# Fitting a minibinder to a Paenibacillus transposase

How does a binder grip a surface where greasy side chains sit among charged ones? This site, on an IS116/IS110/IS902 family transposase from Paenibacillus, mixes leucine and valine with lysine, arginine and glutamate. Covering it means excluding water from the former while leaving partners for the latter.

Target sequence: MANRETVTKRLNSAVNQIHRWVDIVFPELRQVFKILTCTSSIATLRLFPLPSDISQLNTEQVLAGWKQYVKRHAGVKRAELLITLAKSSVGTTQALHAYKLHLGQLLEEYDLASVSLNRLSMS

Starting design, a helical minibinder of 86 residues: MSIEDMKKALRLLKEMIKDLEEMREEVKADPKDPDLLEYVAEVLGMSYEQAEKKSEEELLKDIQKLKEDYQKLYDEIEKQLKEAEQ

Predicted complex (target, then binder):
């Protein structure tokens, strides 16, 4: 059984690595979502992690994606800003397959640590 | 960014900054309104429960910080646009 301290360290590690990933691959996400671990930001990373994934979408497609994970948030202006900023992203365009695979692993670690921490707080 | 994209981003940011100032005034007027708190939580990217636990002063600071961050982005893009049009 992992204790609270160990689970918290795993969560913090996953979050720190997600921040580094974003700064390398999709830094414009930070300009739109100031709290990267909020539900809409995490949903973006799950569904459209690369600037090239989102820059070719229209606003309705981004909103439809977010609605899978966010109950009542219809951020039309924010979605449009994100698409606009993604078109001229300064994130890396090299080794994108490897970066996507790593993000998937980071999101799994984030999810596992989050669930474990919630279970500990309920006991 | 193309000149057209820069102009679009500036328009969006200007409107979003104005919306945030109006939100700050609404929070000052009725900080306990649950419908307002739901809207504030959406905008700040936090849960309703997280927003509900914050004091009026904390919410106003969070909204002000977001407004300032968008203003900084606005200024950065405006500078790029002026350079591109030179």

Every structure and effect on binding here is computed, not measured. Each trial makes swaps in the parent, the best design so far, and is judged against it.

## Trial 1

What is the verdict on leucine 73 to glutamate?

Result: Unfavourable, with far weaker predicted binding. In the parent, Leu73 of helix 4 rests against the target's Gln31. The variant cannot be placed reliably, so a charge is probably a poor substitute for this nonpolar contact.

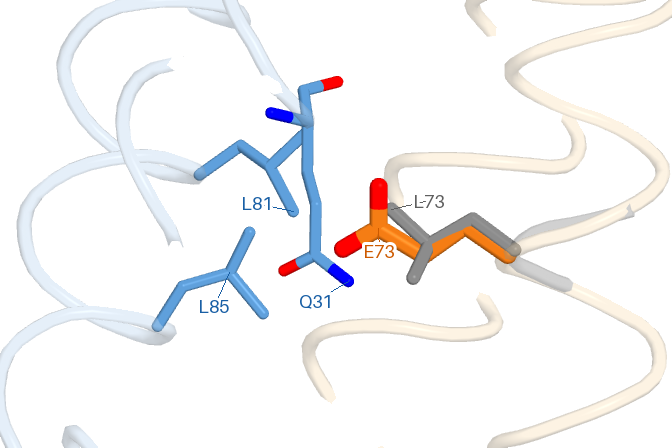
Leucine 73 to glutamate, overlaid on the parent's pose, with the old side chain gray, the new one orange and target Gln31, Leu81 and Leu85 blue. These views use one predicted model apiece and draw its polar contacts as dashes; the discussion ignores those that don't recur across predictions.

## Trial 2

Would alanine 9 to glutamate, with leucine 73 to arginine, bind less well than the parent?

Result: Yes, far less well in the prediction. Ala9 of helix 1 grazes the target's Leu81 and Thr84. Both swaps put charge in place of hydrocarbon, and no dependable binding position emerges. Either could be responsible.

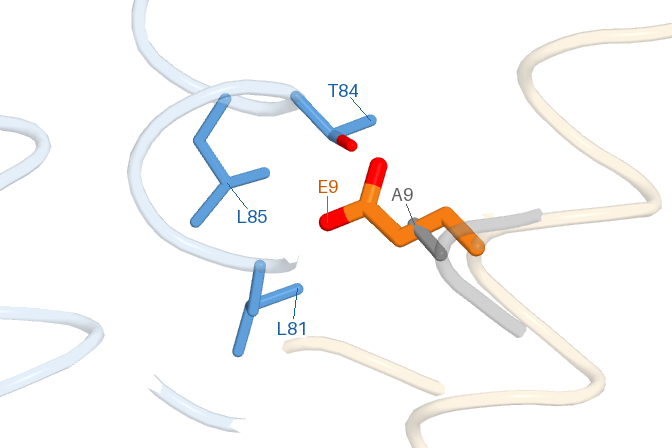
Alanine 9 to glutamate, overlaid on the parent's pose, beside target Leu81, Thr84 and Leu85.

## Trial 3

How would you rate glutamate 15 to serine?

Result: Very harmful, by the prediction. Glu15 of helix 1 lies against the target's Lys77. Serine lacks both its reach and its negative charge, which may be why the variant has no well-defined placement.

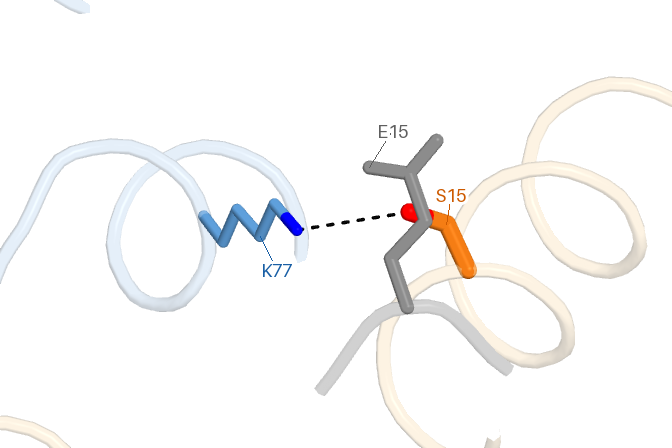
Glutamate 15 to serine, beside target Lys77.

## Trial 4

What is the verdict on valine 43 to glutamine, with tyrosine 70 to phenylalanine?

Result: Favourable, as predicted binding improves. Gln43 of helix 2 keeps valine's backbone hydrogen bond with the target's Arg78 and adds one through its side chain. Phe70 of helix 4 gives up tyrosine's hydrogen bond to the target's Val32 backbone and only brushes Gln31, Val32 and Arg78. The contributions cannot be separated, and both swaps enter the parent.

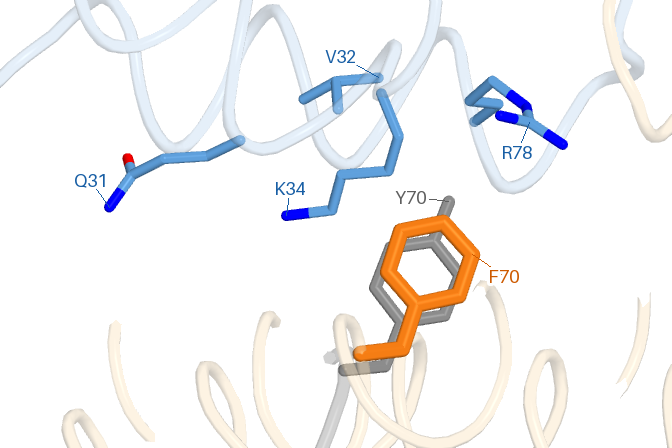
Tyrosine 70 to phenylalanine, among target Gln31, Val32, Lys34 and Arg78.

## Trial 5

Would tyrosine 39 to aspartate, with glutamate 42 to leucine, bind less well than the parent?

Result: Yes, it is expected to bind far less well. In the parent's helix 2, Tyr39 skims the target's Arg72, while Glu42 contacts its Ser40 and His73. The variant docks differently, with Asp39 pairing with the target's Lys9 and Leu42 meeting its Arg10 and Gln17. This says little about how either swap suits the original site.

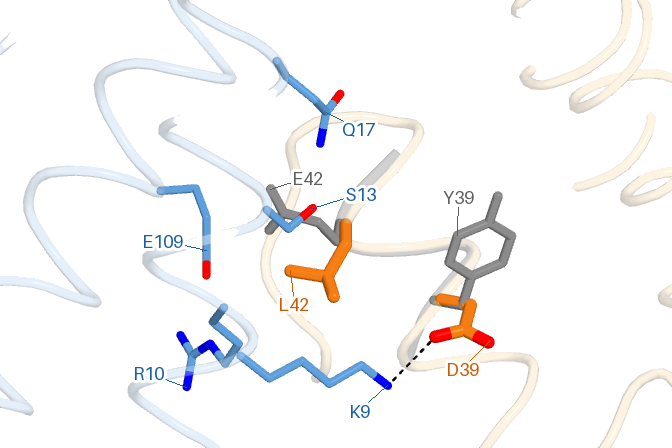
Tyrosine 39 to aspartate and glutamate 42 to leucine, with the parent overlaid on the new pose, near target Lys9, Arg10 and Gln17.

## Trial 6

How would you rate alanine 9 to glutamate, with methionine 16 to leucine?

Result: Strongly detrimental to modelled binding. Met16 of helix 1 nestles against the target's Lys77, Arg78 and Leu81. Branched leucine may fit less well, or Glu9 may bring charge too near the target's Leu81. The predicted complex is too uncertain to tell.

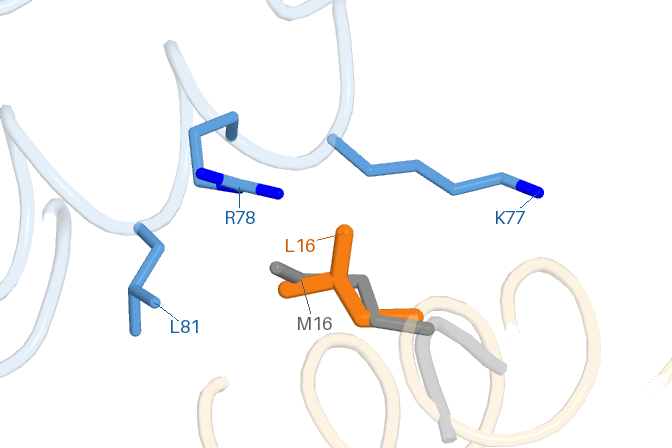
Methionine 16 to leucine, beside target Lys77, Arg78 and Leu81.

## Trial 7

What is the verdict on glutamate 15 to lysine, with tyrosine 39 to glutamate?

Result: Unfavourable, with a large predicted loss. No trustworthy arrangement emerges. Lys15 would face the target's Lys77 with like charge, which fits trial 3, though Glu39 near the target's Arg72 may also contribute.

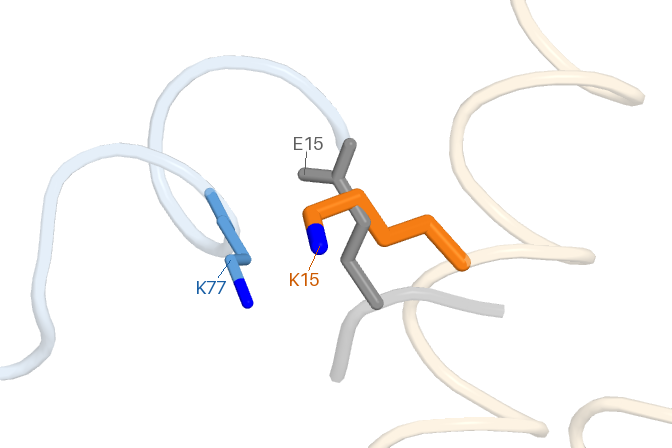
Glutamate 15 to lysine, beside target Lys77.

## Trial 8

Would aspartate 19 to glutamine, with glutamate 38 to tyrosine, bind less well than the parent?

Result: Yes, far less well as computed. Asp19 of helix 1 forms a salt bridge with the target's Lys77, and Glu38 of helix 2 just reaches its Arg72. Removing acids from beside these bases plausibly costs attraction, and the variant's position becomes uncertain.

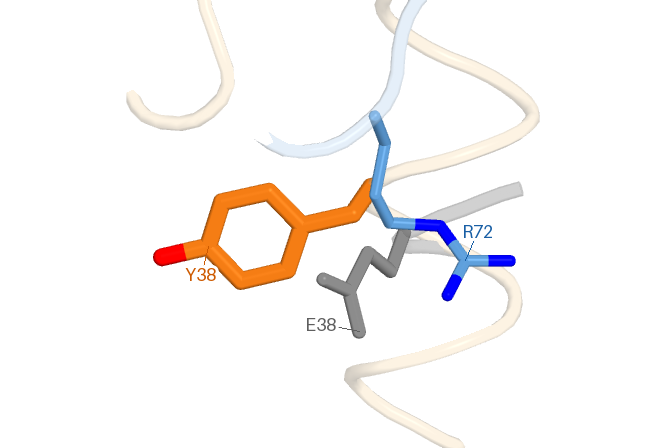
Glutamate 38 to tyrosine, beside target Arg72.

## Trial 9

How would you rate lysine 8 to histidine, with methionine 16 to valine?

Result: Very damaging to predicted binding. His8 touches the target's Thr84 but loses lysine's salt bridge with Glu80. The shorter Val16 still reaches the target's Lys77, but not Arg78 or Leu81.

Nearby, the binder's Met1 loses its backbone hydrogen bond to the target's Ser88, and Asp5 lets go of Thr84 and Lys87. New contacts from the binder's Glu26 and Glu42 apparently cannot offset this loosening of helix 1.

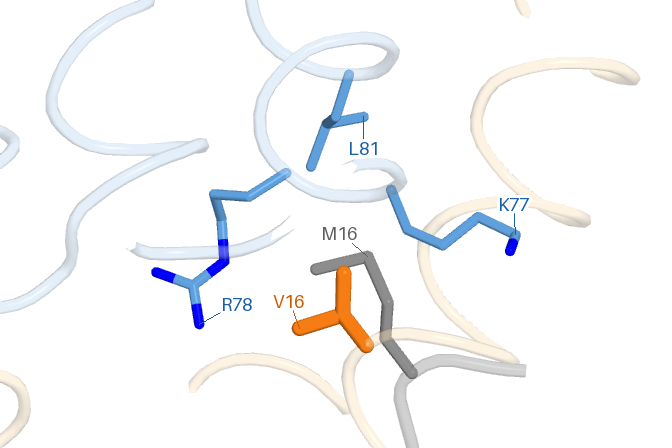
Methionine 16 to valine, beside target Lys77, Arg78 and Leu81.

## Trial 10

What is the verdict on glutamate 42 to tyrosine, with aspartate 69 to valine?

Result: Unfavourable, with much poorer binding expected. The variant finds no reliable fit. Tyrosine may be too bulky where Glu42 meets the target's Ser40 and His73, or the target's Lys34 may miss the neighbouring charge of Asp69 in helix 4.

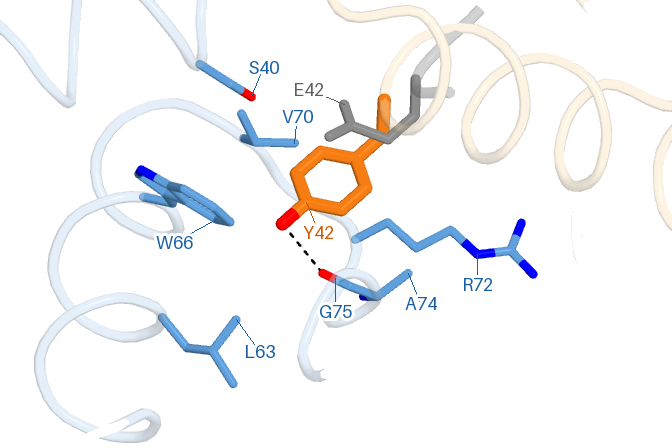
Glutamate 42 to tyrosine, near target Ser40, Arg72 and Ala74.

## Trial 11

Would tyrosine 39 to aspartate, with lysine 65 to glutamate, bind less well than the parent?

Result: No, it is predicted to bind better. Asp39 turns a glancing contact with the target's Arg72 into a salt bridge. Position 65 in helix 4 makes no lasting target contact either way. The bridge is the likelier explanation, though added negative charge near a basic surface could also help. Both swaps are carried forward.

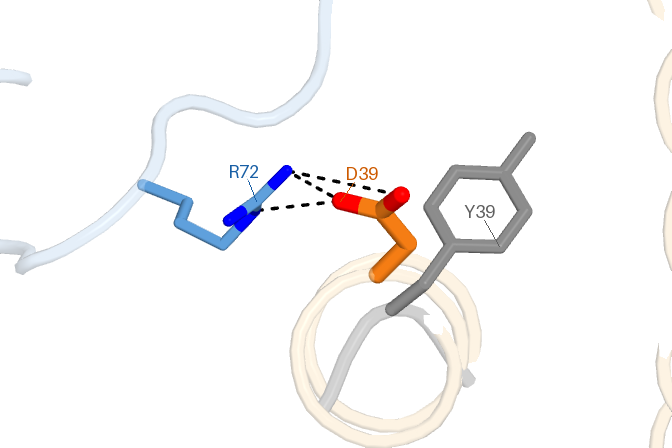
Tyrosine 39 to aspartate, beside target Arg72.

## Trial 12

How would you rate glutamate 76 to aspartate?

Result: Neutral, with predicted binding about unchanged. Glu76 of helix 4 only grazes the target's Gln31, and the shorter aspartate has no regular contact. That touch seems to matter little, and the parent stays as it is.

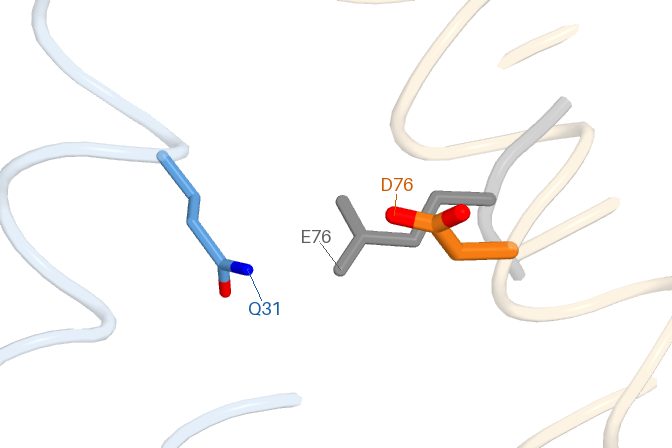
Glutamate 76 to aspartate, near target Gln31.

## Trial 13

What is the verdict on leucine 13 to lysine, with phenylalanine 70 to glutamate?

Result: Unfavourable, with far weaker modelled binding. Leu13 of helix 1 covers the target's Leu81, and Phe70 sits lightly by its Val32. Charges are costly to bury against such side chains, which could explain why the binder cannot be positioned with confidence.

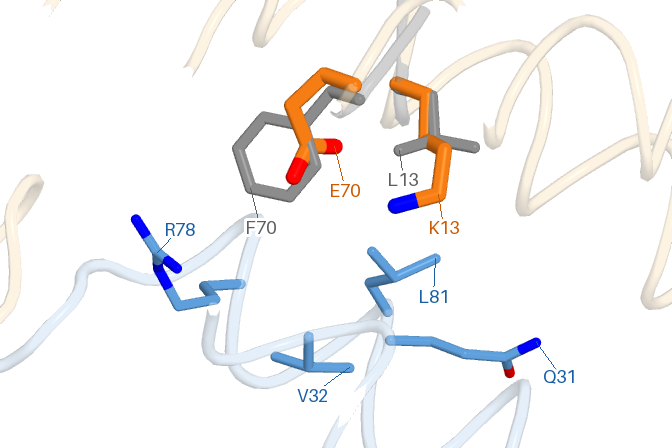
Leucine 13 to lysine and phenylalanine 70 to glutamate, overlaid on the parent's pose, with target Gln31, Val32, Arg78 and Leu81.

## Trial 14

Would alanine 9 to tyrosine, with aspartate 69 to proline, bind less well than the parent?

Result: Yes, the prediction is far worse, and no convincing complex forms. Tyr9 may crowd the target's Leu81 and Thr84. Pro69 cannot keep this parent's salt bridge with the target's Lys34, and proline also tends to break helices.

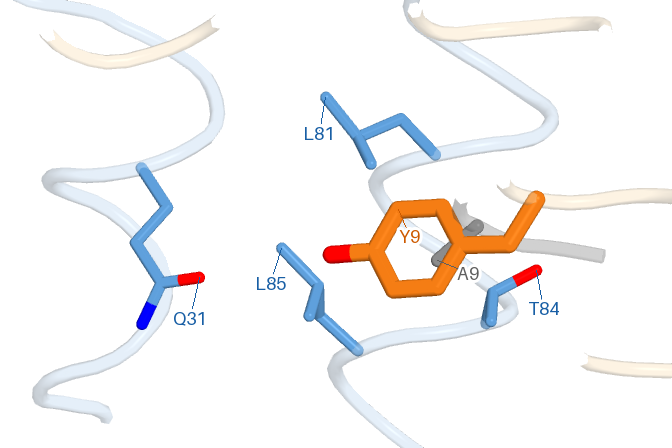
Alanine 9 to tyrosine, beside target Leu81, Thr84 and Leu85.

## Trial 15

How would you rate alanine 9 to glycine, with glutamate 38 to tyrosine?

Result: Severely harmful to computed binding. Gly9 still skims the target's Leu81 but not Thr84, and Tyr38 lies against Arg72 as glutamate does. Elsewhere, the binder's Asp39 and Asp69 lose their salt bridges and Gln43 its side-chain hydrogen bond, while Glu42 gains a bond to the target's Gly75 backbone. Glycine's flexibility or tyrosine's bulk may unsettle the fit.

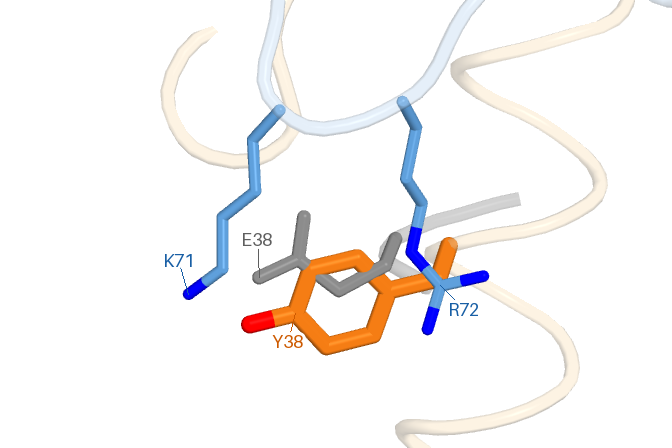
Glutamate 38 to tyrosine, beside target Lys71 and Arg72.

## Trial 16

What is the verdict on glutamate 42 to leucine?

Result: Favourable, with stronger predicted binding, so the swap is kept. Glu42 lies along the target's Arg72, His73 and Ala74, hydrogen bonding to Ser40 and the Ala74 backbone. Leu42 retains only the Arg72 contact, and the binder's Glu38 no longer rests on that arginine.

These losses do not explain the gain, though leucine may avoid the cost of stripping water from a carboxylate. Asp39 and Leu42 also appear together in trial 5, without Glu65, so their effect seems to depend on context.

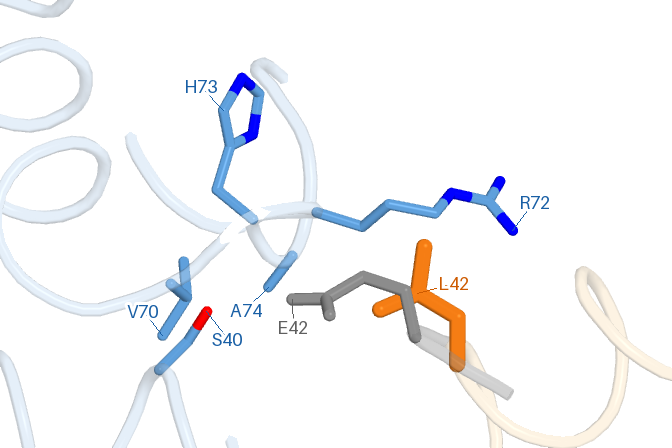
Glutamate 42 to leucine, near target Ser40, Arg72, His73 and Ala74.

## Trial 17

Would leucine 66 to lysine, with leucine 73 to tryptophan, bind less well than the parent?

Result: Yes, far less well by prediction, with no secure placement. Leu66 of helix 4 leans on the target's Lys34, which a lysine could repel. Tryptophan may also be too large for the space beside the target's Gln31.

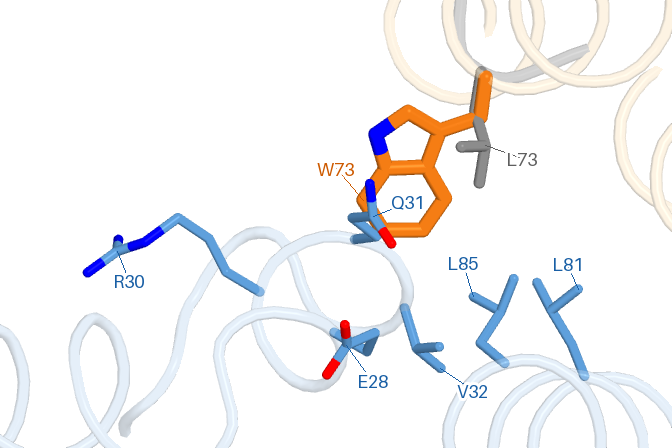
Leucine 73 to tryptophan, overlaid on the parent's pose, near target Gln31, Val32, Leu81 and Leu85.

## The final design

The best design comes from trial 16. It has a confidently modelled interface and is predicted to bind far better than the start. It carries tyrosine 39 to aspartate, glutamate 42 to leucine, valine 43 to glutamine, lysine 65 to glutamate and tyrosine 70 to phenylalanine.

Final sequence: MSIEDMKKALRLLKEMIKDLEEMREEVKADPKDPDLLEDVALQLGMSYEQAEKKSEEELLKDIQELKEDFQKLYDEIEKQLKEAEQ

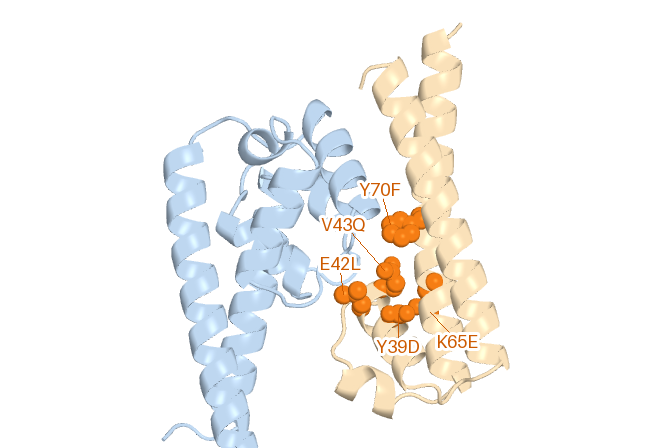
The final complex, with the target pale blue, the binder pale orange and side chains that differ from the start as orange spheres.

## What this target wants

The predictions favour a nonpolar centre bordered by complementary charges. The binder's Leu12, Leu13 and Met16 cover the target's Leu81, with small Ala9 alongside. Acidic Glu15 and Asp19 pair with the target's Lys77, and Asp5 with Lys87. The binder's Lys8 lies against the target's Glu80, and Met1 against Leu85 and Ser88.

In helix 2, they favour aspartate at 39 and leucine at 42, both meeting the target's Arg72. Gln43 holds the target's Arg78, although only its backbone bond remains in the final model. In helix 4, Leu66 and acidic Asp69 engage the target's Lys34, and Leu73 rests on Gln31.

They argue against charge at binder positions 9, 13, 66, 70 and 73, large rings at 9, 38, 42 and 73, shortening Met16, glycine or proline within helices, and removing acids that face the target's lysines. Most of these warnings rest on paired swaps. Only the predicted penalties for glutamate at 73 and serine at 15 are shown in isolation.